Reshaping a minibinder for a VRR-NUC domain-containing protein

The binder covered a largely hydrophobic surface of its target, a VRR-NUC domain-containing protein. Strands supplied methionine, phenylalanine and branched side chains at the centre of this patch, while the surrounding loops offered more nonpolar surface and backbone groups available for hydrogen bonds. All structures and effects on binding described here were computed predictions, not measurements.

Target sequence: MREREIEQKLKKETEKQRGMCFKFLSSVSGVPDRILLLPGGLVIFVELKKEGEKPRKLQEVQMRKIRELGFRVRVVDSEQGIQELMREIEDWKS

Starting binder, 88 residues: SNKSAIAAGIAAVAFAQQFAEDEEDKKYLKNIEEMAKLIAKKVGKKVVVDILLEVYEEEGLSKKEKLERLLKKLREKEEKNGIEFKPQ

Modelled complex:
């Protein structure tokens, strides 16, 4: 699955959860490129990769910093990763 | 808390960036970030995220109108909660 296809699927699945998925435009290098906003105040940062691709080292550093602040940060490179993320959101809502 | 304020600021800027088209629009981004942080610190990030979703779902607005509506809702929330913010 190509990155654009993963992006479109992630956006669609997030909207089914009554949320939004949009591009995060930042001057800070290495931050995740997507943000999910869900009703009730859930914010999840997502780094999209094409299947099998790993985050660069700078991305790993920034994701760690964001996690240390208490945010959820996920790497998504497949439809399975999208479904796991949707399950996480459903569990949070419960 | 400070985590809620940071989350709210980041979320609000990310949201507003979708609608910022020119340099005048981009000047609002810093103000939106600070407004969201102050509101979230006082009443929680849930309130800020819900405002963003309300603006997103409102139909018939241009990108510039969505930015204006966001600013209006944030200012109203500030006033309701006694928050003073002076834009730069």
């Amino acid at each position: 699955m190509r990155e654009r296809e993963i992006e479109q699927k992630l956006k669609k699945e997030t909207e089914k959860q009554r949320g939004m998925c949009f591009k995060f435009l930042s001057s800070v290098s290495g931050v995740p490129d997507r943000i999910l906003l869900l009703p009730g105040g859930l914010v999840i940062f997502v780094e999209l990769k094409k299947e099998g691709e790993k985050p660069r080292k700078l991305q790993e550093v920034q994701m760690r910093k964001i996690r240390e602040l208490g945010f959820r940060v996920r790497v998504v490179d497949s439809e399975q990763g999208i479904q796991e993320l949707m399950r996480e959101i459903e569990d949070w809502k419960s | 808390s400070n985590k809620s304020a940071i989350a709210a600021g980041i979320a609000a800027v990310a949201f507003a960036q979708q609608f910022a088209e020119d340099e005048e629009d981009k000047k609002y981004l810093k103000n939106i970030e600070e407004m969201a942080k102050l509101i979230a610190k006082k009443v929680g990030k849930k309130v800020v995220v819900d405002i963003l979703l309300e603006v997103y779902e409102e139909e018939g607005l241009s990108k510039k109108e969505k930015l204006e509506r966001l600013l209006k809702k944030l200012r109203e929330k500030e006033e309701k909660n006694g928050i003073e913010f002076k834009p730069q």

The binder initially used two helices. Helix 1 lay against target residues including Phe22, Phe24, Leu37 and Phe71, and helix 3 covered target Met20, Leu37 and the loop from Pro39 to Gly41. Each trial applied swaps to the parent sequence, meaning the best design up to that point, and was judged against it. Swapped residues always belong to the binder.

Trial 1. In Gln18→Asn + Glu57→Tyr + Lys73→Met, only Gln18 had steady contacts beforehand, touching target Phe22 and hydrogen bonding to the Lys23 backbone. With these swaps, predicted affinity rose greatly, and the variant became the parent sequence. Asn18 kept only the Phe22 contact, and Met73 stayed off the interface. Tyr57 reached target Arg18 and Gly19, bonding to the latter's backbone, while binder Asp50 bonded to the target Gly40 backbone. The tyrosine plausibly extended the interface, although its effect was not isolated.

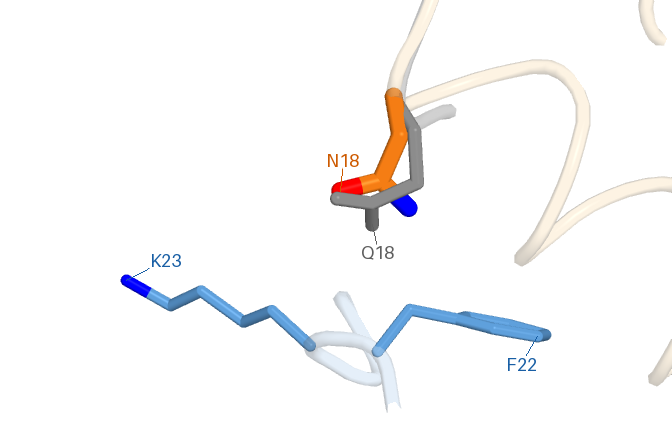
Gln18→Asn, with the old side chain in gray, the new one in orange and target Phe22 and Lys23 in blue. Each close-up shows one of several predicted models, with close polar atoms joined by dashes; the text goes by what most predictions agree on, which may be fewer bonds.

Trial 2. Phe15→Leu + Val49→Lys + Leu52→Val altered residues that included the ring resting on target Met20 and Phe22, a valine beside Gly41 and a leucine against Leu37. Adding these swaps was expected to make binding far weaker. No reliable bound arrangement emerged, so new contacts could not be read. Shrinking two hydrophobic side chains while bringing a charge to a greasy patch may have been responsible.

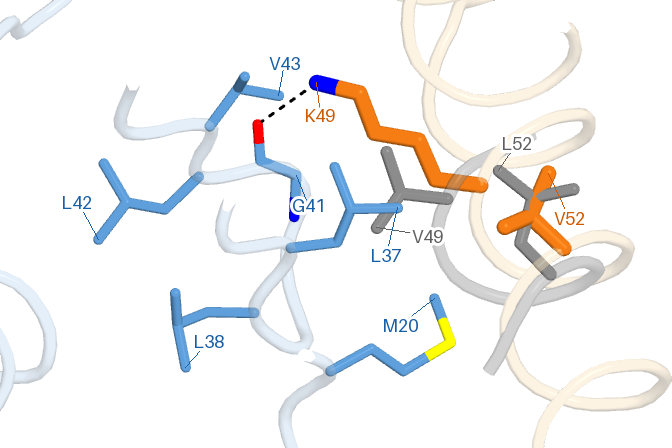
Val49→Lys + Leu52→Val near target Met20, Leu37, Gly41 and Val43.

Trial 3. Before Ala11→Tyr + Lys26→Arg, Ala11 touched target Leu37 and Lys26 had no lasting partner. The pair was a predicted gain for binding and was carried forward. Tyr11 spanned target Ile35, Leu37 and Val43, whereas Arg26 remained uninvolved. Binder Asn18 also gained a bond to the target Lys23 backbone, though Asp50 lost its bond to Gly40. The ring probably filled space over the strands that alanine had left empty.

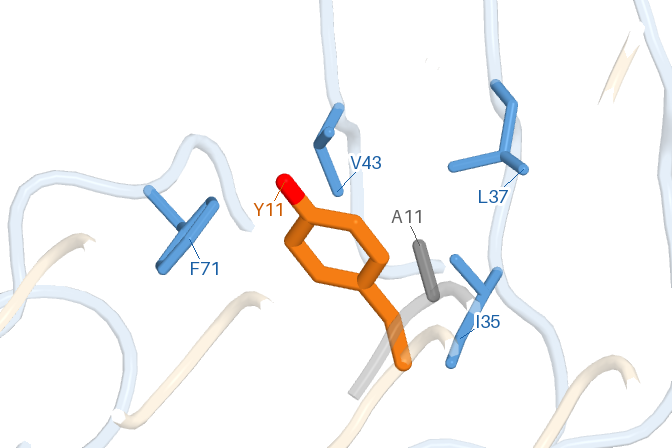
Ala11→Tyr among target Ile35, Leu37, Val43 and Phe71.

Trial 4. Ala14→Met + Lys46→Asn replaced an alanine next to target Phe22 and Phe24 and a lysine lying along Gly40 and Gly41. The variant lost affinity in the prediction. Met14 met target Phe22 and Leu25, but binder Phe15, Gln17 and Asn18 lost contacts with those residues, and Asn46 only grazed the loop. The longer methionine may have displaced its neighbours.

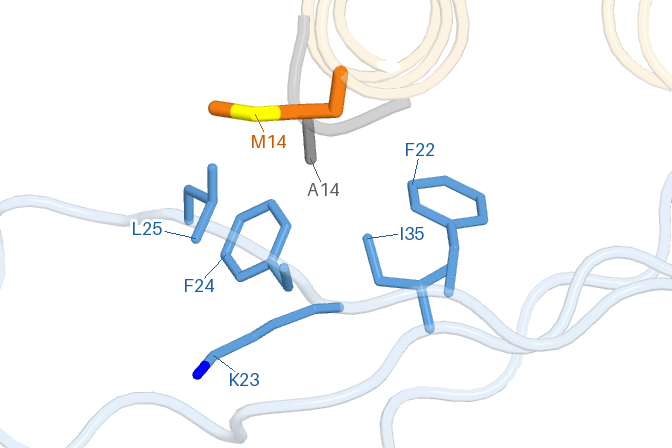
Ala14→Met beside target Phe22, Phe24 and Leu25.

Trial 5. Next came Asn18→Gln + Leu53→Ile + Tyr57→Arg. Asn18 had engaged target Phe22 and Lys23, Leu53 had touched Gly19, Met20 and Leu37 through Pro39, and Tyr57 had rested on Arg18 and Gly19. Modified this way, the binder fell in computed affinity. The backbone bonds from positions 18 and 57 disappeared, and Ile53 no longer reached Gly19. Arg57 sat close to target Arg18, suggesting repulsion between positive charges.

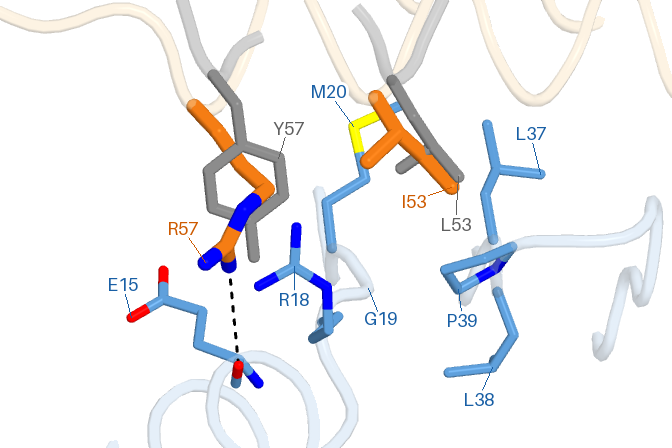
Leu53→Ile + Tyr57→Arg with target Arg18, Gly19, Met20 and Pro39.

Trial 6. Tyr11→Phe + Asp50→Ser + Tyr57→Ile changed the tyrosine over target Ile35, Leu37 and Val43, an aspartate skimming Pro39 and Gly40, and the tyrosine at Arg18 and Gly19. These swaps were predicted to weaken binding greatly. Phe11 exchanged target Ile35 for Phe45 and Phe71, while neither Ser50 nor Ile57 held a steady contact. Losing the anchor at position 57 was a likely contributor.

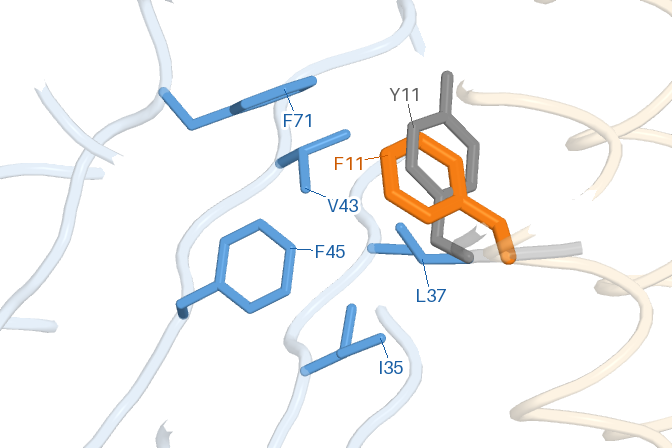
Tyr11→Phe among target Ile35, Leu37, Val43, Phe45 and Phe71.

Trial 7. Leu53→Thr + Tyr57→Trp replaced the leucine bridging target Met20 and the stretch around Leu38, together with the tyrosine bonded to Gly19. This was a large modelled loss for binding. Thr53 retained only Met20, and Trp57 lay against target Glu15 and Arg18 without the backbone bond. A short, polar threonine seemed unable to cover the surface that leucine had buried.

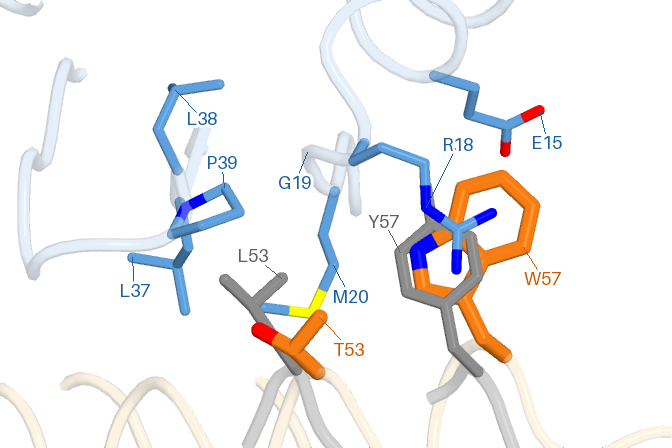
Leu53→Thr + Tyr57→Trp near target Glu15, Arg18, Met20 and Leu38.

Trial 8. Ahead of Gln17→Val + Asn18→Gln + Asp50→Asn, Gln17 touched target Leu25, Asn18 met Phe22 and Lys23, and Asp50 brushed Pro39 and Gly40. The variant kept about the same predicted affinity and was not adopted. Val17 scarcely reached Leu25, Gln18 lacked the Lys23 bond, and Asn50 stayed marginal, while binder Lys45 bonded to the target Gly41 backbone. These positions appeared tolerant, though opposing effects could have cancelled.

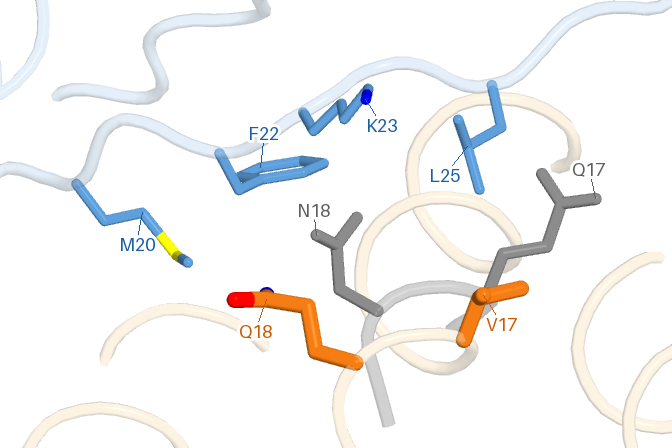
Gln17→Val + Asn18→Gln beside target Phe22, Lys23 and Leu25.

Trial 9. Tyr11→Leu + Phe15→Val exchanged two aromatic residues, the first over target Ile35, Leu37 and Val43 and the second over Met20 and Phe22. With this change, predicted affinity fell sharply. Leu11 kept the same partners, but Val15 lost Met20. Smaller side chains probably filled the interface less completely, even where they still touched the same residues.

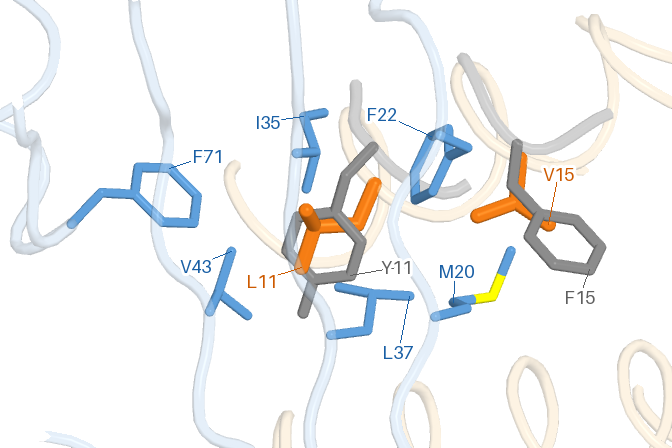
Tyr11→Leu + Phe15→Val with target Met20, Phe22, Ile35, Leu37 and Val43.

Trial 10. The swaps were Val49→Met + Leu53→Phe + Tyr56→Asn. Val49 had sat against target Leu37 and Gly41, Leu53 had reached from Gly19 to Pro39 across the patch, and Tyr56 had covered Met20 while hydrogen bonding to Glu15. Adding them was expected to leave binding much weaker. The binder could not be placed with confidence, so crowding at positions 49 and 53 and loss of the ring at 56 remained only possible explanations.

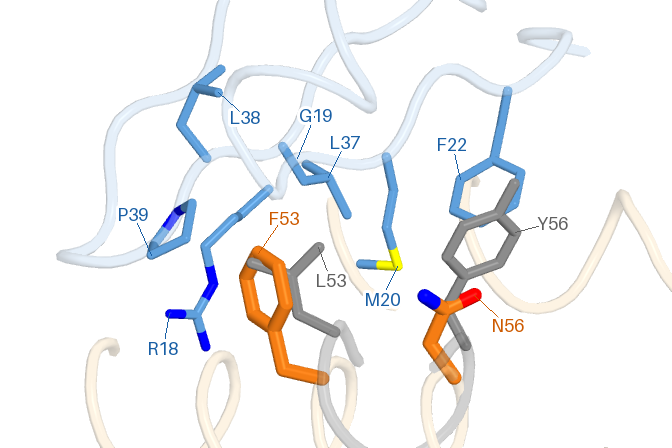
Leu53→Phe + Tyr56→Asn near target Gly19, Met20, Leu37 and Pro39.

Trial 11. Val49→Ile + Tyr56→Gly again changed the valine at target Leu37 and Gly41 and the tyrosine at Glu15 and Met20. The pair was a large computed loss for binding. Ile49 traded Leu37 for target Val43, and Gly56 hardly met Met20. Glycine has no side chain to bury and tends to destabilize helices, either of which could have mattered.

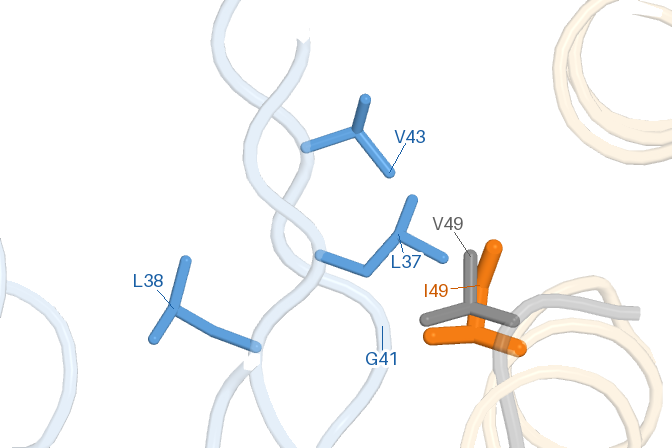
Val49→Ile beside target Leu37, Gly41 and Val43.

Trial 12. Before Ile10→Met + Lys45→Arg + Tyr57→Trp, Ile10 touched target Phe24, Lys45 grazed Gly41, and Tyr57 engaged Arg18 and Gly19. The variant was predicted to lose affinity. Met10 kept Phe24 and Arg45 remained peripheral. Trp57 contacted target Glu15 and Arg18, bonding to the backbone of Arg18 instead of Gly19, and binder Tyr11 lost target Ile35. The larger ring perhaps suited this loop less well despite its new bond.

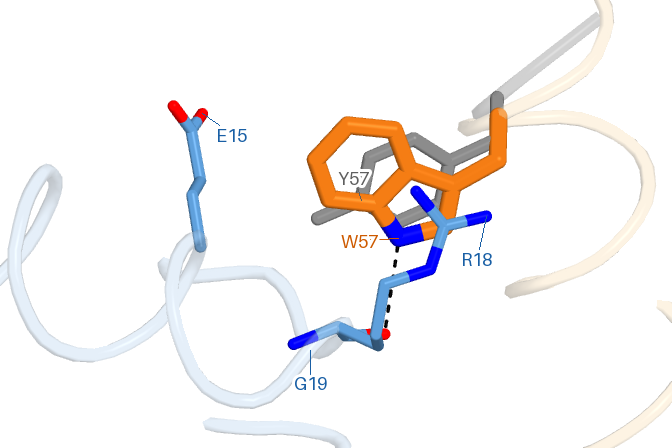
Tyr57→Trp with target Glu15, Arg18 and Gly19.

Trial 13. Ala14→Ile + Asp50→Phe replaced the alanine against target Phe22 and Phe24 and the aspartate at the fringe of Pro39 and Gly40. Through these swaps, modelled affinity dropped steeply. Ile14 kept both partners, and Phe50 found no steady one. Binder Lys3, Ala7 and Ile10 lost target Leu69, Phe71 and Phe24 respectively, suggesting that bulk at position 14 levered the start of helix 1 away.

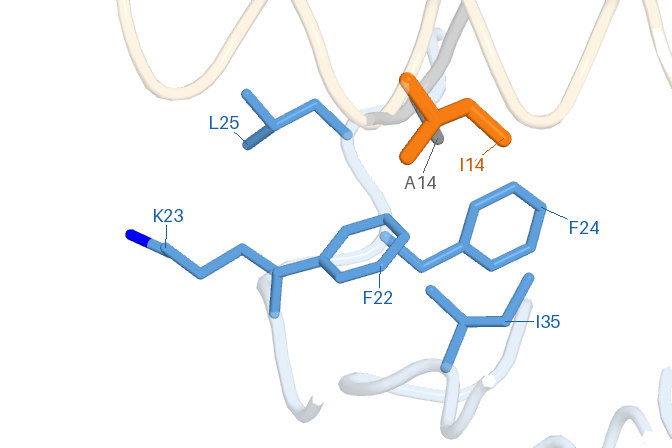
Ala14→Ile near target Phe22, Phe24 and Ile35.

Trial 14. Ala7→Gln + Asn18→Gln + Val49→Tyr changed an alanine facing target Phe71, the asparagine at Phe22 and Lys23, and the valine at Leu37 and Gly41. Adding the set made predicted binding far weaker, and no dependable complex was obtained. Positions 7 and 49 may have lacked room for large side chains, but there were no contacts to confirm this.

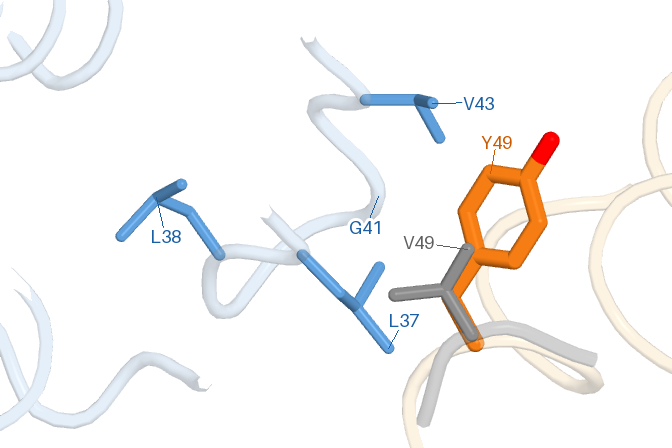
Val49→Tyr beside target Leu37, Leu38, Gly41 and Val43.

Trial 15. Tyr11→Met + Val49→Thr altered residues that shared target Leu37, with Tyr11 also covering Ile35 and Val43 and Val49 also touching Gly41. The result was a predicted loss for binding. Met11 held only Val43, whereas Thr49 preserved the valine's contacts. Reduced coverage of the strands was a likely cause, although placing a hydroxyl against leucine may also have carried a cost.

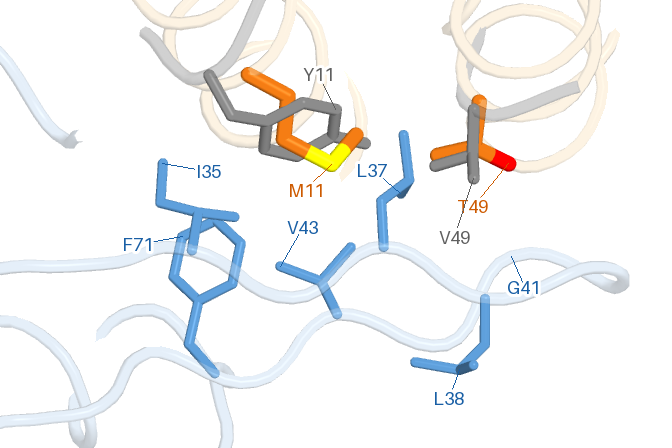
Tyr11→Met + Val49→Thr among target Ile35, Leu37, Gly41 and Val43.

Trial 16. Tyr11→Phe + Tyr56→Trp put different rings in place of the tyrosine over target Ile35, Leu37 and Val43 and the one at Glu15 and Met20. The variant lost computed affinity. Phe11 missed Ile35, and Trp56 stayed on Met20 without bonding to Glu15. Aromatic character alone seemed insufficient, with tyrosine's hydroxyl possibly providing reach at one site and a hydrogen bond at the other.

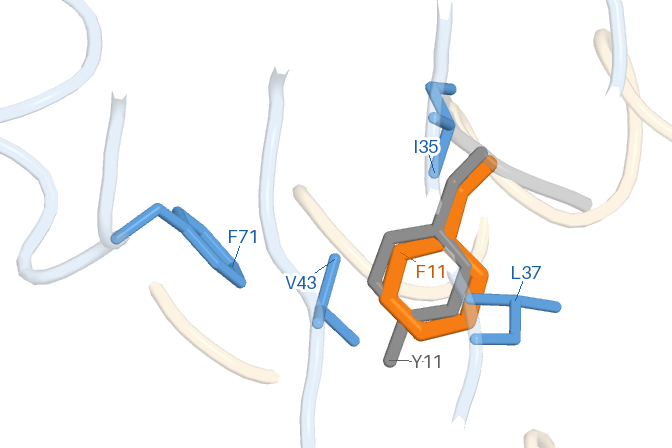
Tyr11→Phe with target Ile35, Leu37, Val43 and Phe71.

Trial 17. Val13→Ser changed a helix 1 residue that had no steady contact with the target. Through this single swap, predicted affinity rose, and the variant became the parent sequence. Ser13 also stayed clear of the target. Elsewhere, binder Gln17 and Lys45 gained bonds to the backbones of target Leu25 and Gly41, while Asn18 lost Phe22 and Leu53 lost Leu37. Direct contacts did not explain the gain, which may have come from a small shift in how the helices sat.

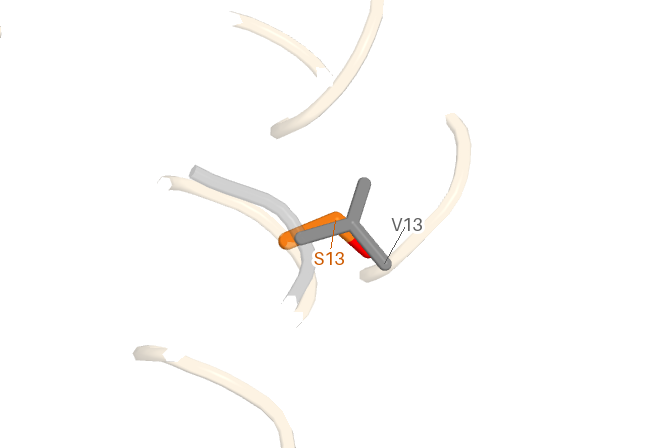
Val13→Ser, with no target residue near enough to be drawn.

Trial 18. Before Ala14→Tyr + Asn18→Tyr + Lys46→His, Ala14 touched target Phe24, Asn18 bonded to the Lys23 backbone, and Lys46 lay against Gly40. Adding these swaps was expected to weaken binding. Tyr14 bonded to the target Leu25 backbone and Tyr18 kept the Lys23 bond, but His46 only skimmed the loop. Binder Ile10 lost Phe24 and Gln17 lost Leu25, so a large residue at position 14 again appeared to gain contacts at its neighbours' expense.

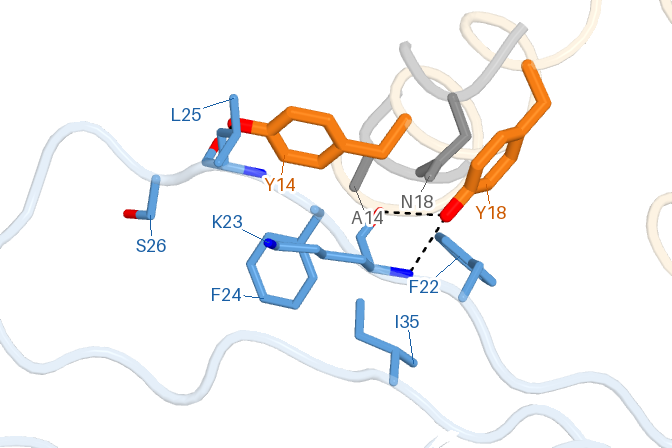
Ala14→Tyr + Asn18→Tyr near target Phe22, Lys23, Phe24 and Leu25.

The best design overall came from trial 17 and carried Ala11→Tyr + Val13→Ser + Gln18→Asn + Lys26→Arg + Glu57→Tyr + Lys73→Met. Its interface was modelled with confidence, and it was predicted to bind far better than the starting binder.

Final binder: SNKSAIAAGIYASAFAQNFAEDEEDRKYLKNIEEMAKLIAKKVGKKVVVDILLEVYYEEGLSKKEKLERLLKMLREKEEKNGIEFKPQ

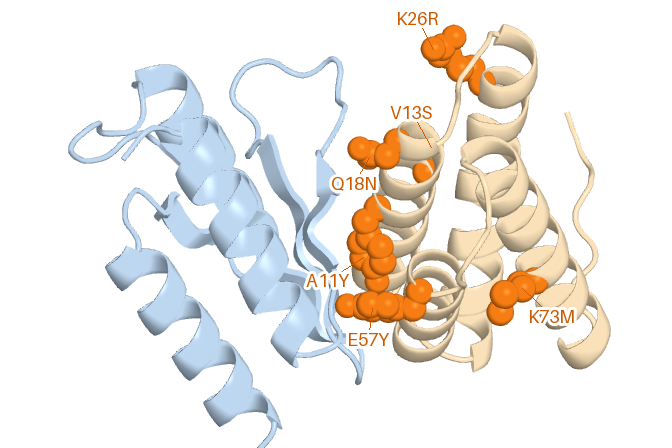
The whole final complex, with the target in pale blue, the binder in pale orange and side chains that differ from the start as orange spheres.

Against this target, the predictions favored a closely fitted hydrophobic centre edged with hydrogen bonds, mostly to the target backbone. Because most swaps came in groups, the preferences at individual positions are inferences. On helix 1, they pointed to Tyr11 over target Ile35, Leu37 and Val43, Phe15 over Met20 and Phe22, and small alanines at positions 7 and 14 facing Phe71 and Phe24. On helix 3, they pointed to compact Val49, leucines at 52 and 53, and tyrosines at 56 and 57, which combined ring contact with bonds to target Glu15 and the Gly19 backbone.

At the edges, polar Gln17, Asn18 and Lys45 of the binder reached the target backbone, although positions 17 and 18 seemed tolerant of change. Serine was favored over valine at position 13, away from direct contact. The predictions disfavored designs that added bulk at 7, 14 or 49, shrank 11, 15, 52, 53 or 56, replaced the interface tyrosines with other rings, or put positive charge at 49 or beside target Arg18.